# Side-chain changes at the interface of a minibinder and a UPF0033 domain

The starting design is a helical minibinder of 83 residues, modelled against a UPF0033 domain-containing protein from Alphaproteobacteria. All structures and effects on binding described here come from computation rather than experiment.

Target sequence: MIRPKLTALTMIMTADVELNLTGMKCPLPVLKARRQINQMAPRSVLKVTADDPAAPLDFEHFCHTGGHDLLSSTEQAGTFTFHIAKSPN

Starting binder sequence: MSDEELERYIRELIANLRRFLRERGGELPEEFRRELEEAIRRLEERFRRARTRRERIRIHFEALEVALEIEERYPDEYEELRQ

Co-folded model of the target and the binder:
């Protein structure tokens, strides 16, 4: 085979900005994510990594109230990864 | 996240809001300070009366929204709530 089959690496979502917020607890991860996303262009994508047990709840809420699109929410070994598209407005 | 963890997060978030009001309340416009005091009091009362996980999640989000408003308006003062 000249070209390998698509793998998990090919399915990794791209992001315009990445924040590693591990080691932080509510409300800090959402506070920092909001500050960053306010500086981003509309529809651009923020990747967040967090290990706060509240992070899935807090980021779902953050996206809903802010009009952002929660593109993905995954967990591996107690670490959560979110991809958030900033509101078009 | 267990029910016990959720309850602890709510208590800590409310306690941090109370600490902010105690340590920095004199630096706030009087109207905002009074609104914050009332918001915290309502959160405490609702948390004391909450019986379901859904009610506690709602209280958690409301406390989070209060923290977000403080940070938006007073980011330098709020740095001390990072605990």
């Amino acid at each position: 085979m000249i070209r390998p089959k698509l793998t998990a690496l090919t399915m990794i979502m791209t992001a315009d900005v990445e924040l590693n917020l591990t080691g932080m607890k509510c409300p800090l991860p959402v506070l920092k994510a909001r500050r960053q996303i306010n500086q981003m262009a509309p529809r651009s994508v923020l990747k967040v990594t967090a290990d706060d047990p509240a992070a899935p709840l807090d980021f779902e809420h953050f996206c809903h109230t802010g009009g952002h699109d929660l593109l993905s929410s995954t967990e591996q070994a107690g670490t959560f990864t979110f991809h958030i598209a900033k509101s078009p407005n | 996240m267990s029910d016990e963890e959720l309850e602890r997060y709510i208590r800590e978030l409310i306690a941090n809001l109370r600490r902010f009001l105690r340590e920095r309340g004199g630096e706030l416009p009087e109207e905002f300070r009074r609104e914050l005091e009332e918001a915290i009091r309502r959160l405490e009362e609702r948390f004391r009366r909450a019986r379901t996980r859904r009610e506690r999640i709602r209280i958690h989000f409301e406390a989070l929204e209060v923290a977000l408003e403080i940070e938006e308006r007073y980011p330098d003062e709020y740095e001390e709530l990072r605990q």

The binder's third helix lies across two target helices, one bearing Leu31, Arg34 and Arg35, the other Leu57, Asp58 and His61. Its first helix meets the target loops around Cys26, Pro27 and Asp52, and its fourth reaches the target's Leu28 and Leu31. Each mutant changes binder residues and is compared with the baseline, the best design so far.

## The third helix and the flanking contacts

According to the prediction, Glu27Tyr/Phe61Leu/Leu64Lys makes the binder far worse at holding the target. Position 27 makes no steady contact in either form, while Leu61 keeps the target's His61 but loses its Leu57. Lys64 forms a salt bridge with the target's Asp58, yet brings charge beside the nonpolar Cys26 and Pro27, which may cost more than the bridge returns.

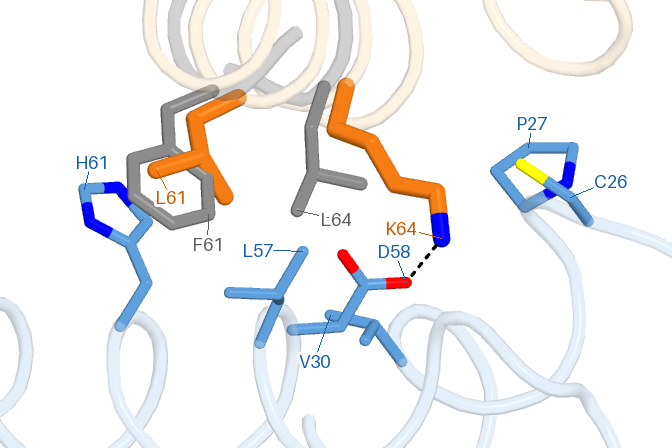
Leu64Lys and Phe61Leu near the target's Pro27, Leu57, Asp58 and His61, with old side chains gray, new ones orange and target residues blue. Each close-up shows one of several predicted models, with close polar atoms joined by dashes; the text counts only contacts that most of the models share.

With Met1Leu/Glu5Gln/Glu72Met, the binder is expected to bind about as well as before. Leu1 adds the target's Pro53 to the existing Ala54 contact, and position 5 still only grazes Pro53. Met72 gives up a salt bridge to the target's Arg34, while the binder's Glu79 gains one to Lys32, so losses and gains may cancel.

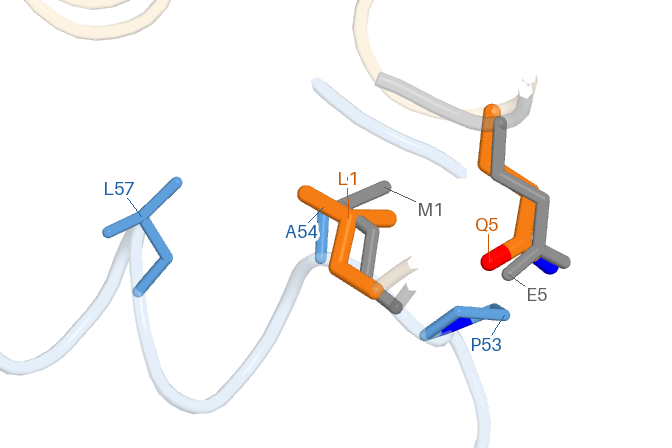
Met1Leu and Glu5Gln beside the target's Pro53, Ala54 and Leu57.

Under Glu5Leu/Leu68Glu/Tyr78Met, predicted affinity stays about level. Leu5 settles against the target's Pro53, and Met78 inherits the tyrosine's contact with Leu31. Glu68 still rests on the target's Val30 and Leu31 and pairs with Arg34, but the binder's Glu71 loses that arginine, suggesting an exchange of partners with little net gain.

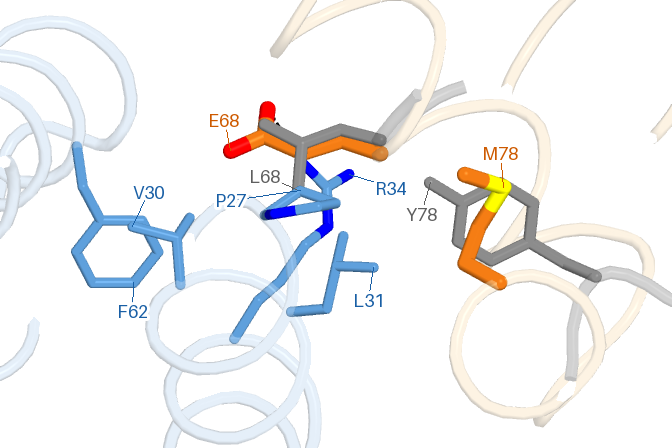
Leu68Glu and Tyr78Met with the target's Val30, Leu31 and Arg34.

His60Trp/Leu64Pro/Tyr78Ala counts as a large loss for predicted binding. The mutant cannot be placed reliably, so its contacts are unknown. In the baseline, His60 hydrogen-bonds to the target's Asp58, Leu64 lies against Pro27 and Asp58, and Tyr78 covers Leu31. Proline within a helix is an obvious suspect, although all three changes could contribute.

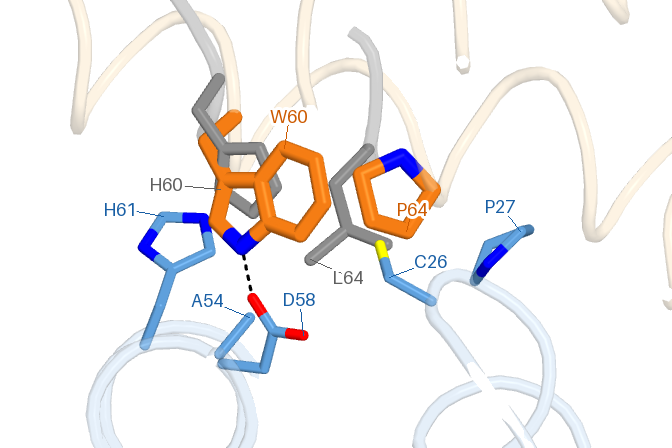
Leu64Pro and His60Trp near the target's Pro27, Asp58 and His61.

After His60Ser/Leu64Val/Glu65Trp, computed affinity is much lower. Again no dependable binding arrangement emerges. Serine and valine may be too short to reach the target's Asp58 and Pro27 as their predecessors do, and tryptophan replaces a carboxylate that hydrogen-bonds to the target's His61.

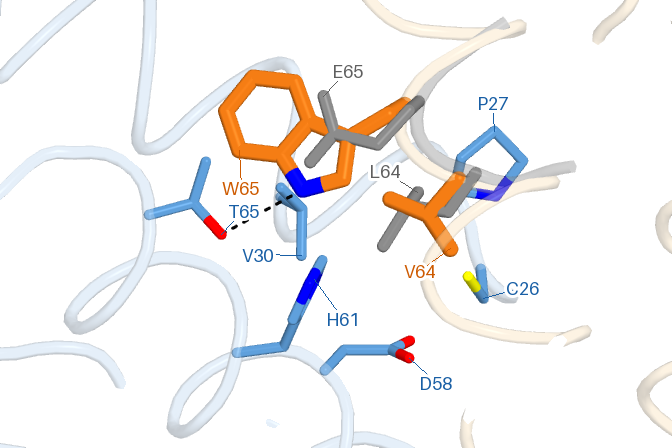
Leu64Val and Glu65Trp with the target's Pro27, Asp58 and His61.

The prediction has Tyr9Leu/Leu64Met/Arg82Glu weakening the binder's hold. Met64 touches more of the target than leucine does, adding Cys26, Val30 and His61, and Glu82 stays against Leu28. Leu9, however, lacks the hydroxyl that bonds to the target's Asp52 and trades Cys26 and Asp52 for Pro53. The binder's Met1 and Leu13 also lose contact, so a loosened first helix may explain the decline.

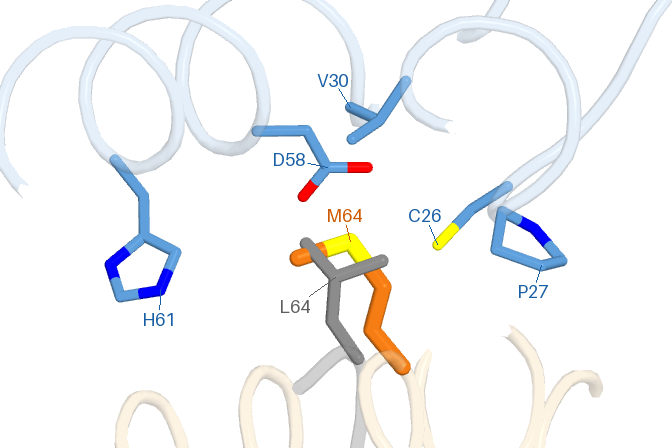
Leu64Met among the target's Cys26, Pro27, Val30, Asp58 and His61.

As for His60Ile/Phe61His/Glu71Ile, modelled binding ends up far worse. The complex is too uncertain for new contacts to be read. Isoleucines can supply neither the hydrogen bond to the target's Asp58 nor the salt bridges to its Arg34 and Arg35, and histidine offers a more polar ring to its Leu57.

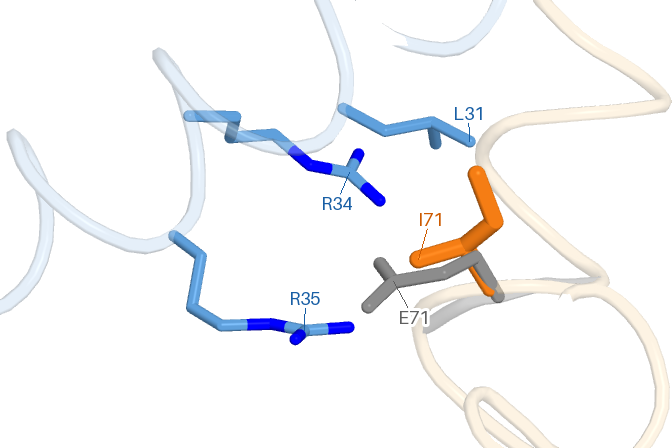
Glu71Ile, laid onto the baseline's pose, beside the target's Leu31, Arg34 and Arg35.

## The amino terminus and the arginine-bearing helix

With Met1Phe/Phe61Gln/Glu65Tyr, affinity is predicted to fall steeply. Phe1 adds contact with the target's Pro53, but Gln61 loses the target's Leu57, and Tyr65 gives up the hydrogen bond to its His61 without finding another partner. The losses along the third helix plausibly outweigh the terminal gain.

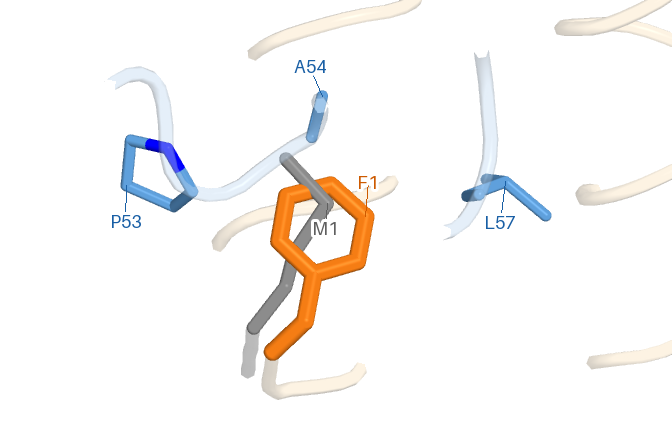
Met1Phe beside the target's Pro53, Ala54 and Leu57.

Met1Tyr/Glu5Ile/Tyr78Val is also a heavy loss in the model. Tyr1 extends from the target's Ala54 to Leu57, but Ile5 makes no lasting contact and Val78 no longer reaches Leu31. The unchanged binder Tyr9 shifts from the target's Cys26 and Asp52 towards Pro53, so both ends of the binder may be less well seated.

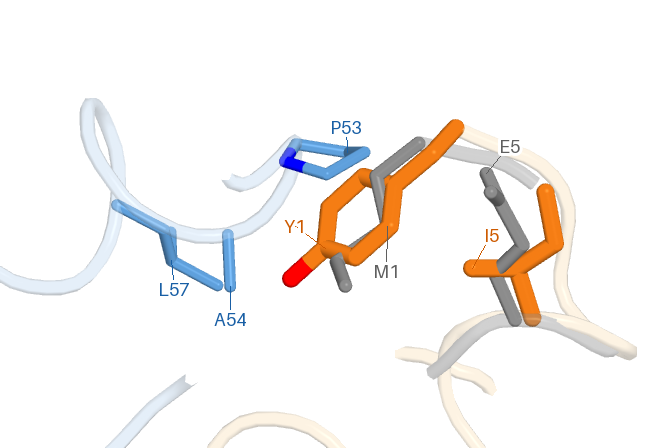
Met1Tyr and Glu5Ile near the target's Pro53, Ala54 and Leu57.

After Arg8Asp/His60Tyr/Leu68Asp, predicted affinity is far lower. No trustworthy complex results, although Asp8 should relieve repulsion from the target's Lys25. Tyrosine may fit poorly where His60 bonds to the target's Asp58, and aspartate offers less nonpolar surface to Val30 and Leu31 than leucine or the glutamate tolerated earlier.

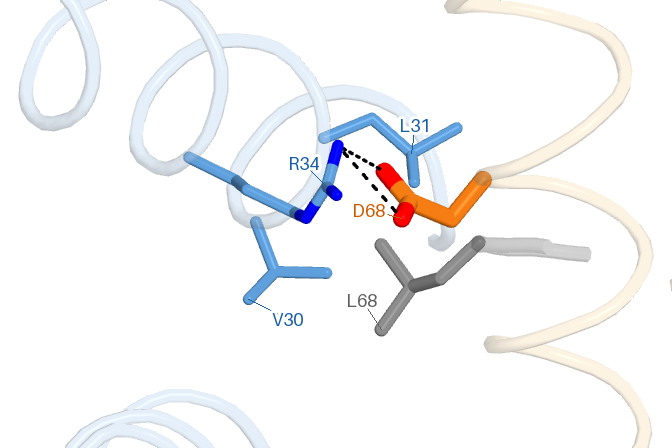
Leu68Asp with the target's Val30, Leu31 and Arg34.

According to the model, Glu5Tyr/Leu68Phe/Glu71Lys leaves the binder much less able to hold the target. Tyr5 finds no steady partner, and Phe68 reproduces the leucine's contacts with the target's Val30, Leu31 and Arg34. Lys71 still touches Leu31 but loses the salt bridges to Arg34 and Arg35 and sets a positive charge near the latter, the likeliest cause.

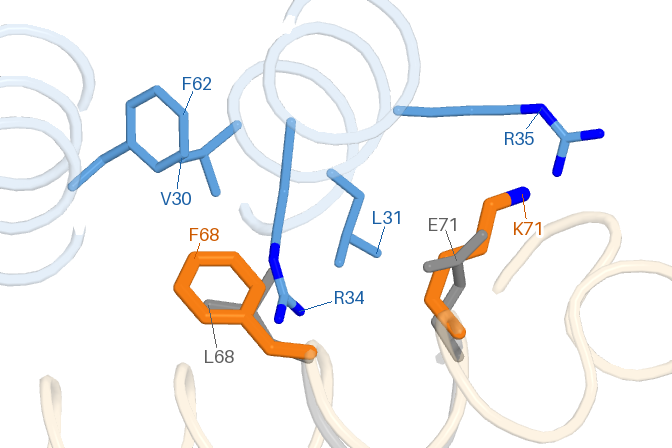
Leu68Phe and Glu71Lys facing the target's Val30, Leu31, Arg34 and Arg35.

With Glu65Asp/Ala67Ile/Leu68Arg, the binder is expected to bind better. Asp65 retains the hydrogen bond to the target's His61. Ile67 spans the target's Pro27 and Leu31, where alanine reaches only Pro27, perhaps making up for Arg68, which leaves Val30 and Leu31 and lies along Arg34. The binder's Leu13 and Ile57 also gain the target's Cys26 and Leu57, respectively. No single change can be credited, and all three enter the new baseline.

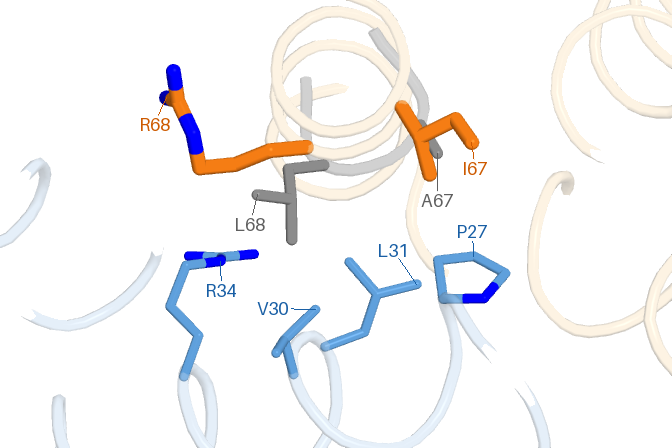
Leu68Arg and Ala67Ile with the target's Pro27, Val30, Leu31 and Arg34.

## Binder position 61 and the charged rim

Under Glu12Thr/Phe61Ser/Glu72Asp, affinity will probably drop sharply. The model gives no reliable placement. In the current baseline, Glu12 pairs with the target's Lys25, Phe61 covers its Leu57 and His61, and Glu72 pairs with its Arg34. Shortening all three side chains may weaken several separate attachments at once.

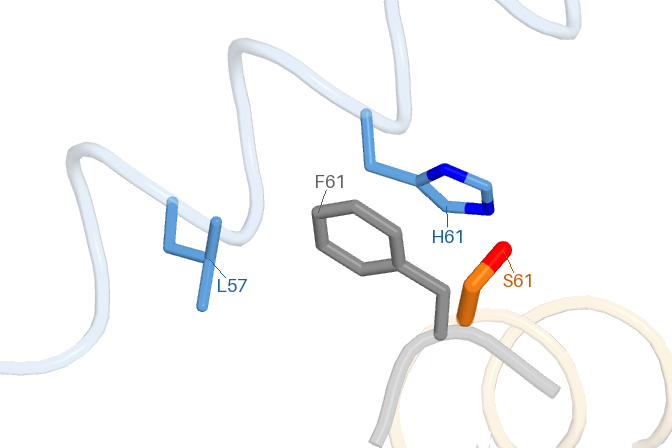
Phe61Ser beside the target's Leu57 and His61.

Arg8Glu/Phe61Ala/Glu71Asp rates as neutral for predicted binding. Position 8 has no steady contact before or after, and Asp71 keeps the target's Leu31 and Arg35 but loses Arg34. Ala61 touches the target's His61 and forms a backbone hydrogen bond with it, while the binder's His60 takes up the contact with the target's Leu57. The aromatic ring at 61 thus appears dispensable here.

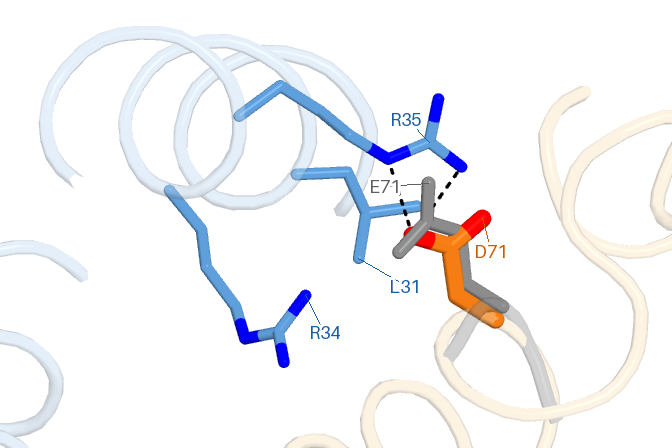
Glu71Asp facing the target's Leu31, Arg34 and Arg35.

After Tyr9Asn/Phe61Ser/Glu79Gln, computed affinity is lower. Asn9 merely brushes the target's Cys26 and Ala54 and loses the hydrogen bond to Asp52, while neutral Gln79 forfeits a salt bridge to Arg35. Ser61 keeps the target's His61, and the binder's His60 again meets the target's Leu57, as in the alanine mutant, which points suspicion towards positions 9 and 79.

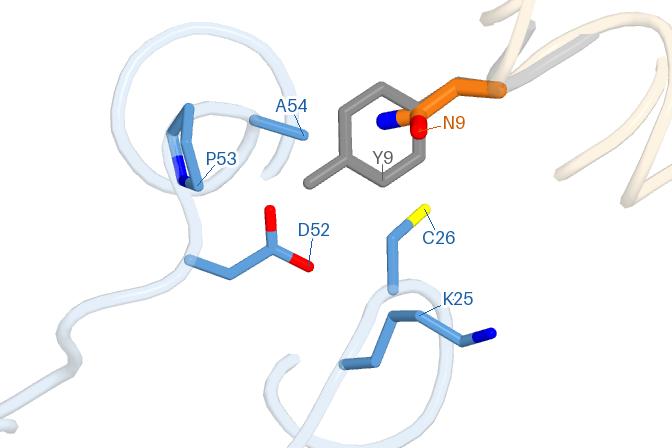
Tyr9Asn near the target's Cys26, Asp52 and Ala54.

The prediction has Phe61Leu/Glu71Asp/Arg82Leu strengthening the binder's hold. Leu61 preserves contact with the target's Leu57 and His61, and Asp71 keeps Leu31 and the bridges to Arg34 and Arg35. Where Arg82 only skims the target's Lys25, Cys26 and Pro27, Leu82 rests on Pro27 and Leu28, a plausible hydrophobic gain that no mutant isolates. The binder's Asp76 gains a bridge to Arg35, though its Glu72 and Tyr78 lose their contacts. All three changes are kept.

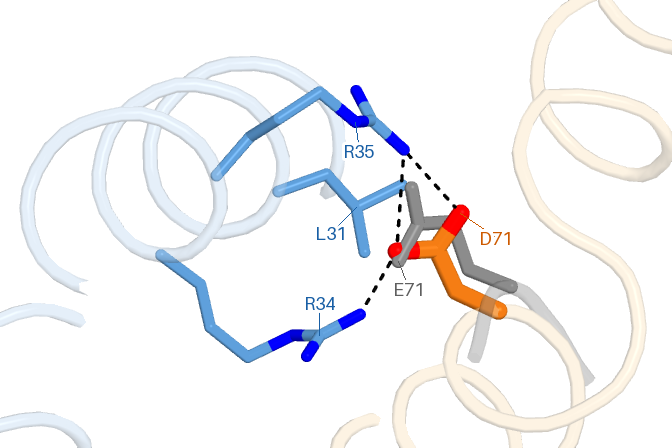
Glu71Asp with the target's Leu31, Arg34 and Arg35.

## The interface as a whole

The best design combines Glu65Asp/Ala67Ile/Leu68Arg with Phe61Leu/Glu71Asp/Arg82Leu. It is predicted to bind better than the starting design, and its interface is modelled with confidence.

Final binder sequence: MSDEELERYIRELIANLRRFLRERGGELPEEFRRELEEAIRRLEERFRRARTRRERIRIHLEALDVIREIDERYPDEYEELLQ

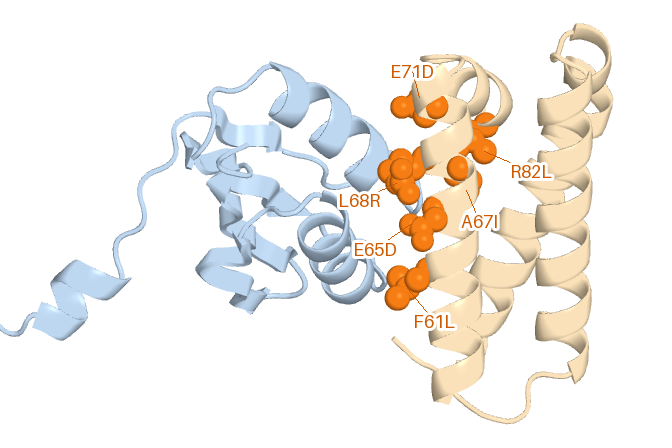
The final complex, with the target pale blue, the binder pale orange and side chains that differ from the start as orange spheres.

Because the changes come in groups, preferences at single positions remain inferences. The predictions favor nonpolar cover over the target's Cys26, Pro27, Leu28 and Leu31, supplied by the binder's Leu13, Leu64, Ile67 and Leu82. They also favor retaining the binder's Tyr9 and His60, which combine ring contacts with hydrogen bonds to the target's Asp52 and Asp58. Every mutant that replaces Tyr9, His60 or Leu64 fares worse.

Around the target's Lys32, Arg34 and Arg35, the favored partners are acidic, at binder positions 71, 76 and 79, and an acid at 65 suits the target's His61. Binder position 61 accommodates leucine, phenylalanine or alanine in suitable company, and position 68 leucine, glutamate or arginine. The predictions argue against lysine or isoleucine at 71, charge or proline at 64, polar residues at 61 and bulky aromatics at 65, and they show no benefit from mutants that place a ring at the amino terminus.